The starting design is a 121-residue nanobody (VHH) modelled against a bacterial AMP-binding enzyme, possibly a single domain of it. Residues are numbered sequentially along each chain, not by an antibody scheme.

Target: MKIRGFRIELGEIEACLLAAPGVREAAVVARHGQLVGYVVADDEALLAPLRERLQAQLPDYMVPARLMRLERMPLTPNRKLDRKALPEPQLQVRVREHV

Starting design: QVQLVESGGGLVQAGDSLRLSCAASGLTFSDYSMGWFRQAPGREREFVASIGSSGFTVYGTDSVKGRFAISRDNAKNTMYLQMNSLKPEDTAVYYCAAWEDGYYDYDAAYWGQGTQVTVSS

Computed backbone of the complex, before any changes:
């Protein structure tokens, strides 16, 4: 996959995520020209250090700005990862919930 | 508005202890993960420790893990970093950060302004 003139192997990013302690599953997609990572992981406290791990091992253009923790990966009827069903990271700016 | 304010830094001798605090306002503290990062002059900011809303803890390196302890008090909206057996290599500005459970957007995380820790030999 090419993003802004760089060839990007999403599997390399996914492998770095999976190598981290506490990460059981990982998927990376490109959306709107940006990388988004999804993990099934023990706790949300792991998300910031996961990004740090990627920054230490990968070129800057391969590091997702956004990581989302899922309880489980969405699956197709054939029990394969359903990348189209991954939640959209719609919040580009932190949105405070209000009554 | 959200504010994170660090305190507890200072100048200490090698082997001493310090406790850093990060007081949070303007957010529902129990819904956030919190973390400590540090940046020494001429170096990139590095992860030190984090703690989830459930109390789950993560430490950056084995050296930190054996000497530092992260904790939180949701009743006081405050996160702490107990730093023991301090070394000159721990000299840095220490920043607290907060992000929502389940989602980390580097550009949308909240950051404090930092507190200086200086460890002399």

The nanobody's CDR2 lies against target residues D42 to L46, while framework residues F37 and F47 meet the helix at P49 and E52. CDR3 reaches across this helix and forms backbone hydrogen bonds with the target's A65, L67 and R69. Every structure and outcome here is computed, not measured. Each design alters the parent sequence, the best one so far.

## Design 1: S33A, Y106D

In CDR1, S33 grazes target E44 and A45. In CDR3, Y106 packs against target R51 and bonds to the backbone of A65. The new pair is favored by the calculation and enters the parent sequence. A33 rests on E44, and D106 forms a salt bridge with R51. Either the nonpolar contact or the charge pairing could account for the gain.

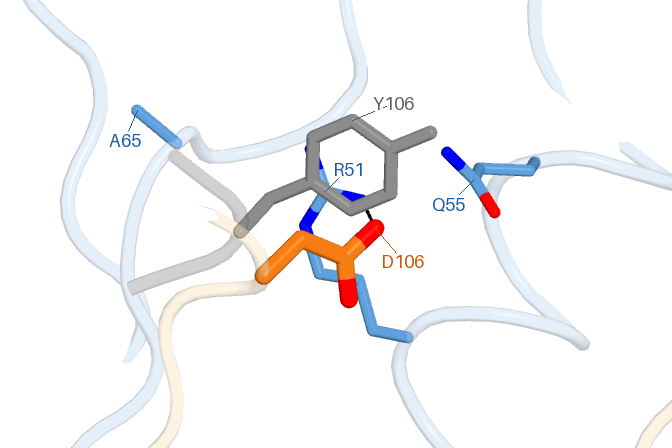
Y106D with target R51, Q55 and A65; in the close-ups, old side chains are gray, new ones orange and target residues blue. Dashes in these pictures mark polar contacts in a single prediction; some don't hold up in repeat predictions, and the text doesn't count them.

## Design 2: Y104I

Y104 in CDR3 lies against target L47, A48 and R51, its backbone bonded to L67. With isoleucine, the design ranks far lower, and no reliable pose emerges. Hydrophobicity alone seems insufficient: a branched side chain probably cannot cover the same surface as the broad ring.

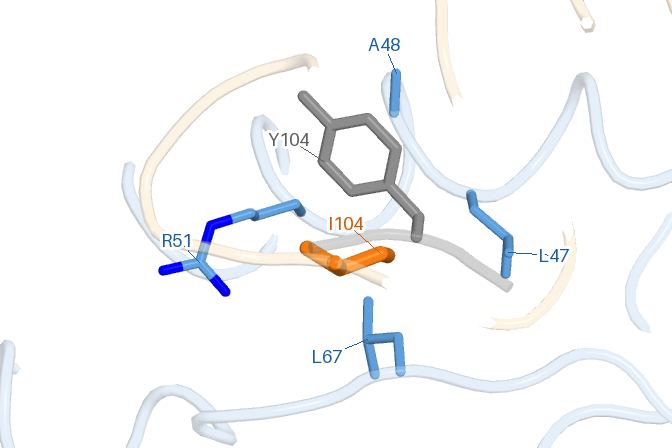
Y104I with target L47, A48, R51 and L67.

## Design 3: S54R, E100D

S54 in CDR2 hydrogen-bonds to target D43; E100 in CDR3 has no stable partner. The design comes out far behind in the prediction and lacks a dependable pose. Arginine may be too long to replace serine's close-range bond, but the shorter acid could also disturb CDR3.

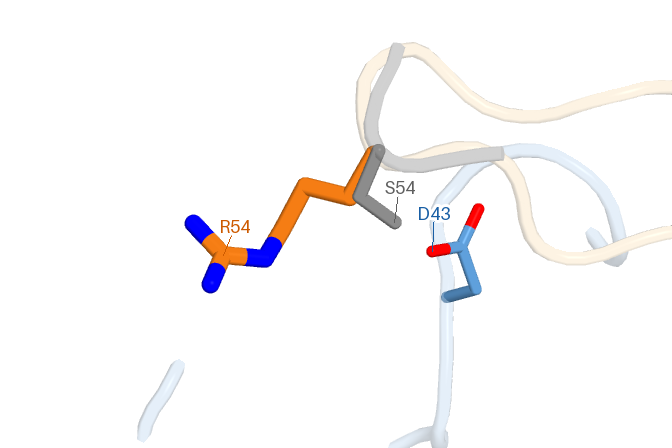
S54R with target D43, the variant laid onto the earlier design's pose.

## Design 4: A108S

A108 in CDR3 only brushes target R94. Serine ranks higher and is kept. It makes no lasting contact, and a hydrogen bond from binder Y103 to target R66 disappears, so the contacts do not explain the gain.

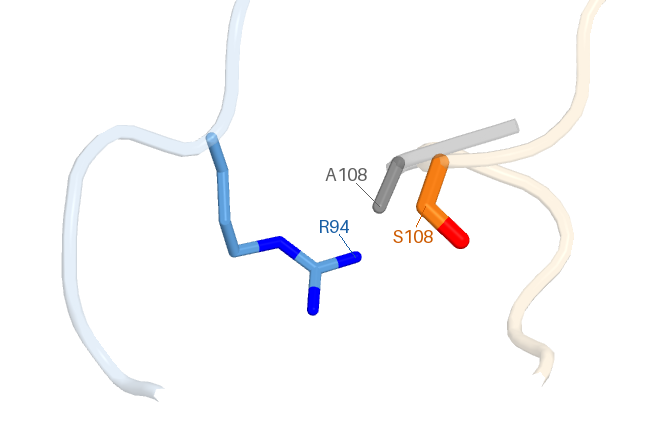
A108S with target R94.

## Design 5: E100I, Y103L, A109T

Of these CDR3 residues, only Y103 consistently touches the target, at R66 and M68. The modelled interface improves, and all three changes are carried forward. I100 and L103 both meet target L91, while T109 stays unengaged. A shared hydrophobic patch is a plausible cause, though no change is tested alone.

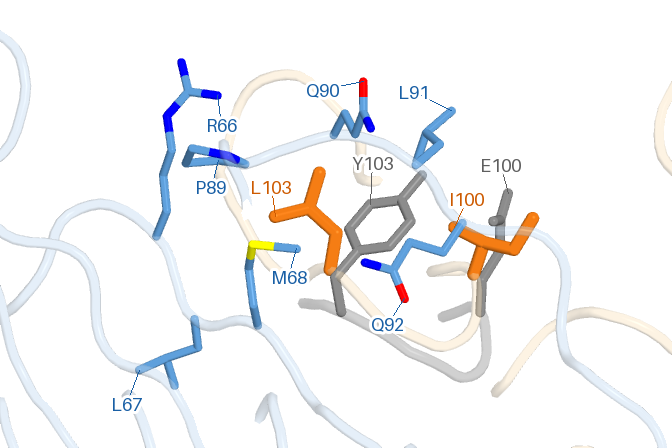
Y103L and E100I with target R66 to M68 and P89 to Q92.

## Design 6: Y104S

Y104 still spans target L47, A48 and R51. The serine variant is strongly disfavored by the calculation. The pose shifts: S104 bonds to R51 through the backbone and touches R66, while binder G102 loses its backbone bond to target R69. As with isoleucine, removing the ring appears to unseat CDR3.

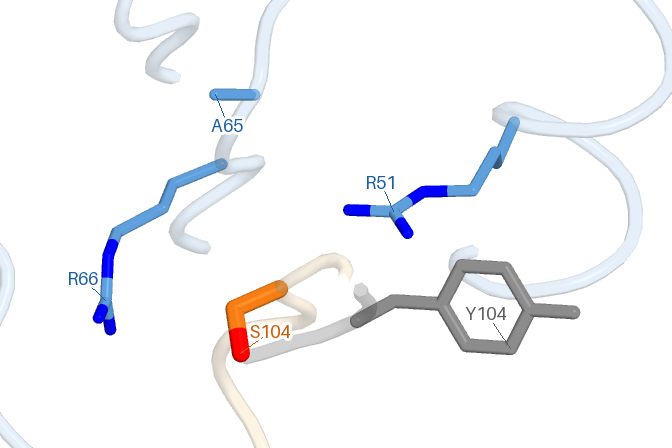
Y104S with target R51, A65 and R66, the old binder laid onto the new pose.

## Design 7: D31N, S50V, D106W

D31 in CDR1 has no regular contact, S50 in CDR2 hydrogen-bonds to the backbone of target A45, and D106 pairs with R51. This design is predicted to bind much more weakly. N31 remains free, V50 packs against A45 and P49, and W106 merely skims A65. Binder F47 also loses its bond to target E52. Trading polar bonds for nonpolar bulk may be the cost.

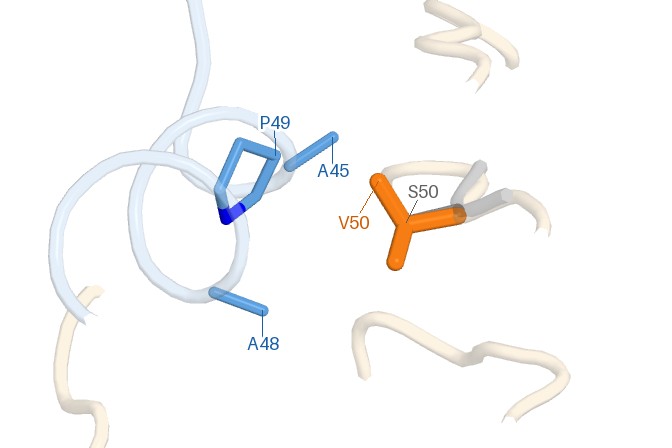
S50V with target A45, A48 and P49.

## Design 8: L103Y, S108D

L103 rests on target L91, and S108 has no steady partner. The design ranks lower. Y103 hydrogen-bonds to R66 and packs against it and P89, leaving L91; D108 finds no partner. Leucine may suit this largely nonpolar patch better, although the added charge could also be responsible.

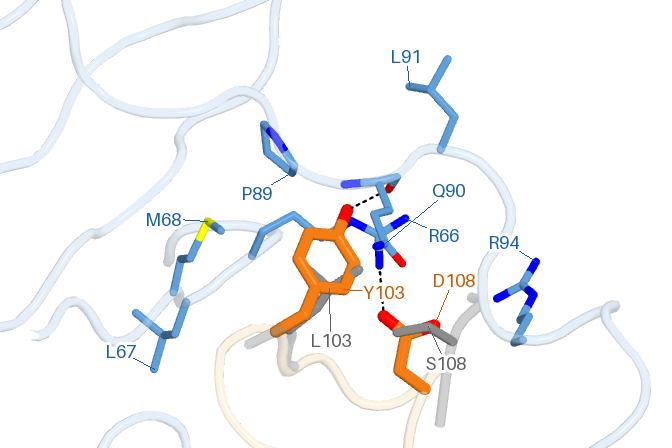
L103Y and S108D with target R66 to M68, P89 to L91 and R94.

## Design 9: S30Y, F56G, D105Q

S30 in CDR1 is unengaged, F56 in CDR2 covers target D42, D43 and L46, and D105 in CDR3 forms a salt bridge with R66. The modelled interface deteriorates sharply. Y30 adds no contact, G56 hardly reaches the target, and Q105 replaces the salt bridge with a neutral hydrogen bond. Binder S54 also releases D43. The lost ring and lost charge are both likely contributors.

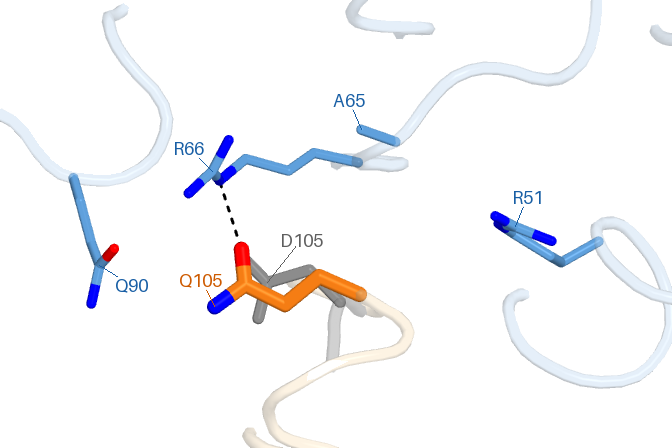
D105Q with target R51, A65, R66 and Q90.

## Design 10: S53T

S53 in CDR2 hydrogen-bonds to target E44. Threonine ranks about level, and the parent sequence stands. Its hydroxyl preserves the bonding to E44, which may be why the extra methyl matters little despite some contacts lost elsewhere.

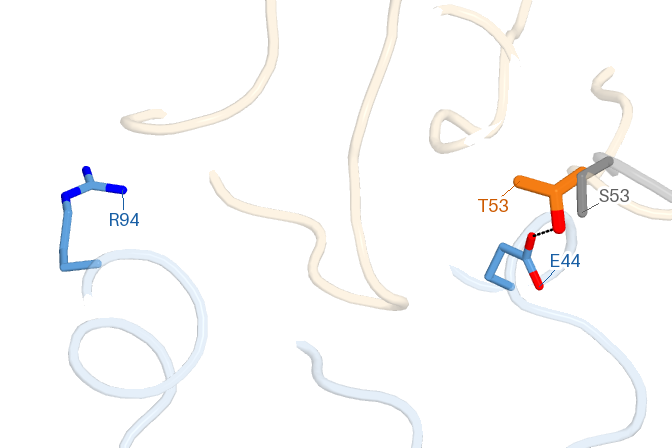
S53T with target E44 and R94.

## Design 11: S30W, F56R, I100V

S30 makes no stable contact, F56 lies over target D42, D43 and L46, and I100 touches L91. The prediction puts this design far behind. W30 reaches target H98 and R56 forms a salt bridge with D42, but R56 leaves L46 and the shorter V100 loses L91. The new contacts apparently cannot replace that hydrophobic packing.

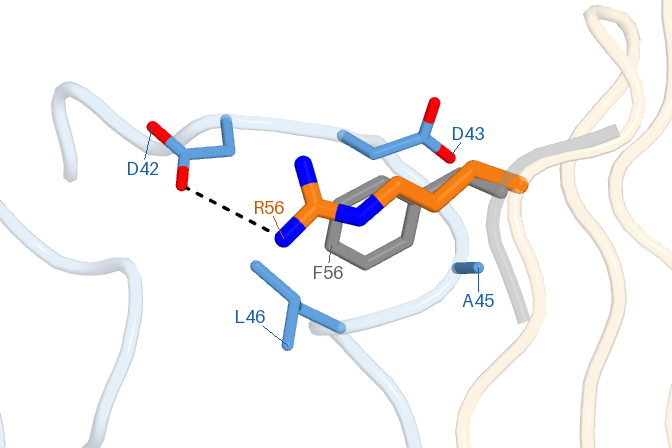
F56R with target D42, D43, A45 and L46.

## Design 12: S53R, D106Y, D107Y

S53 bonds to target E44, while D106 and D107 in CDR3 form salt bridges with R51 and R66 respectively. The design is predicted to bind more tightly and becomes the parent sequence. R53 packs along E44 and forms a salt bridge with it, the restored Y106 grazes A65, and Y107 hydrogen-bonds to target Q34. Binder D101 no longer crowds the like-charged E44, though it also loses a salt bridge to R69. Better charge matching around E44 may outweigh the lost pairs.

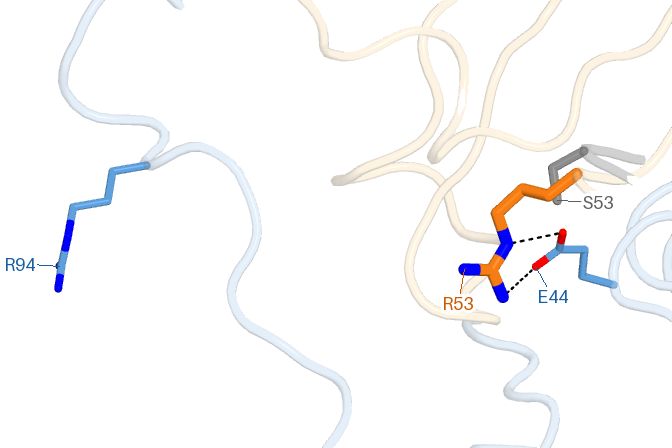
S53R with target E44 and R94.

## Design 13: G52A, V58L, Y104D

In CDR2, G52 lightly touches target D43 to A45, and V58 packs against A45 and L46. Y104 retains its place on L47, A48 and R51. The design ranks far lower, with no trustworthy pose. Given the earlier changes at 104, losing the ring could suffice, though the larger CDR2 residues may add crowding.

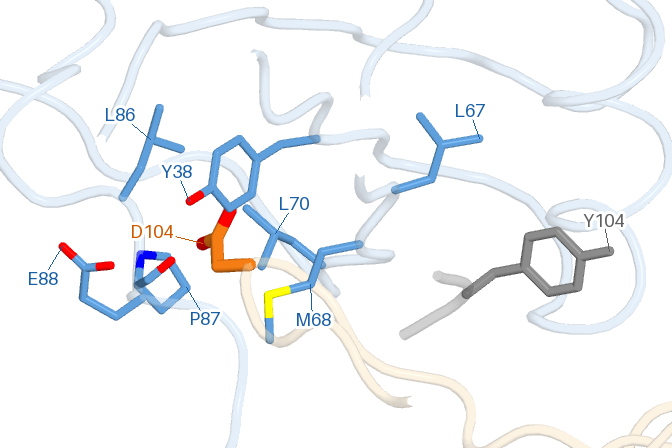
Y104D with target Y38, L67, M68, L70 and L86 to E88, the variant laid onto the earlier design's pose.

## Design 14: S50I, V58F, S108K

S50 and V58 both sit against target A45, while S108 remains free. The calculation strongly disfavors the design and cannot place it with confidence. Larger side chains may overfill the space by A45, and isoleucine lacks serine's hydroxyl. The lysine's share is unknown.

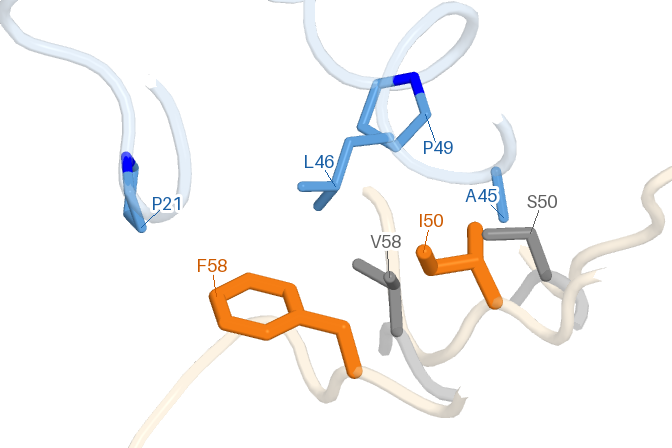
S50I and V58F with target P21, A45, L46 and P49.

## Design 15: I51L, S54R, L103V

I51 in CDR2 skims target A45, S54 bonds to D43, and L103 now rests on M68 and P89. The design comes out behind in the prediction. L51 sits much as before, V103 keeps the leucine's partners and adds R66, and binder Y107 loses target Q34. R54 makes no lasting contact despite the nearby acid, suggesting that opposite charges help only when geometry allows.

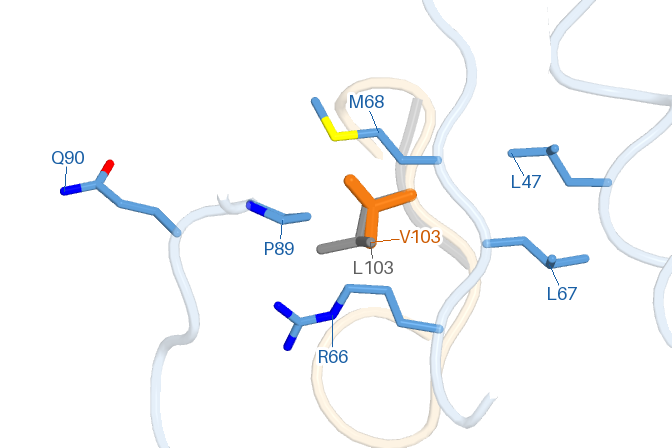
L103V with target L47, R66 to M68, P89 and Q90.

## Design 16: G102A, Y107M, Y110W

In CDR3, G102 bonds backbone to backbone with target R69, Y107 hydrogen-bonds to Q34, and Y110 has no steady contact. The modelled interface deteriorates greatly. The pose moves, A102 only grazes L67 to R69, and neither M107 nor W110 engages the target. Glycine's flexibility may be needed for the backbone pairing, but losing the tyrosine hydroxyl at 107 could also matter.

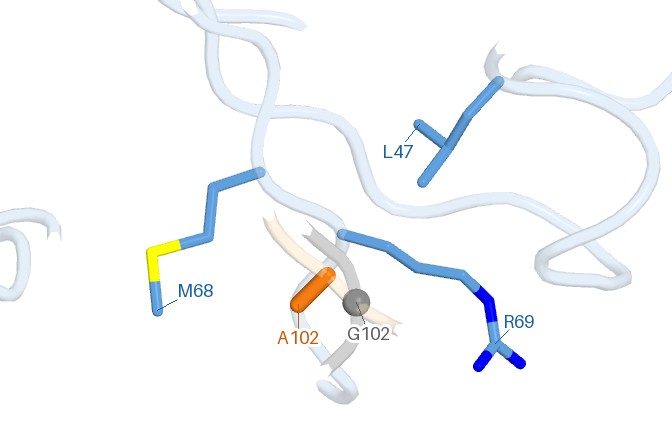
G102A with target L47, M68 and R69.

## What the target asks of a binder

Design 12 is the best overall, ranking far above the start with a confidently predicted interface. It carries S33A, S53R, E100I, Y103L, D107Y, A108S and A109T.

Final design: QVQLVESGGGLVQAGDSLRLSCAASGLTFSDYAMGWFRQAPGREREFVASIGRSGFTVYGTDSVKGRFAISRDNAKNTMYLQMNSLKPEDTAVYYCAAWIDGLYDYYSTYWGQGTQVTVSS

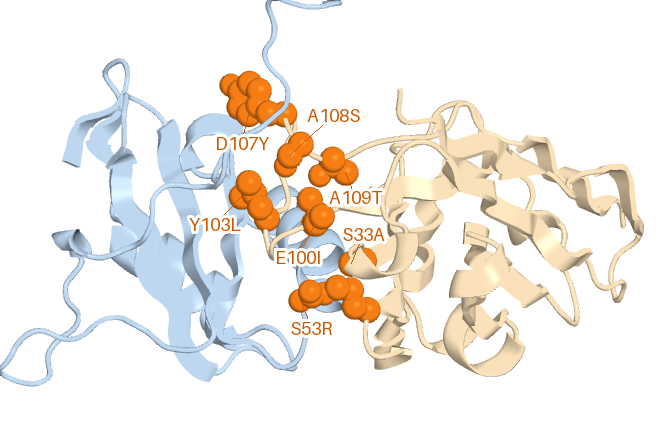
The final complex, with the target pale blue, the binder pale orange and side chains that differ from the start as orange spheres.

The predictions most clearly favor keeping binder Y104 against target L47, A48 and R51, with its backbone bonded to L67. Binder W99, F37 and F47, never varied, also pack against this helix.

Other preferences rest mostly on combined changes. In CDR3, the calculation favors G102 for backbone pairing with target R69, L103 over M68 and P89, acidic D105 against R66, and Y107 bonding to Q34. In CDR2, it favors small hydroxyl-bearing S50 and S54 at target A45 and D43, aromatic F56 and compact V58 over L46, and R53, alongside CDR1's A33, at E44.

The predictions argue against removing the rings at 104 or 56, adding bulk at 50, 58 or 102, and placing arginine at 54. A new salt bridge does not guarantee a higher rank, especially when close packing is lost with it.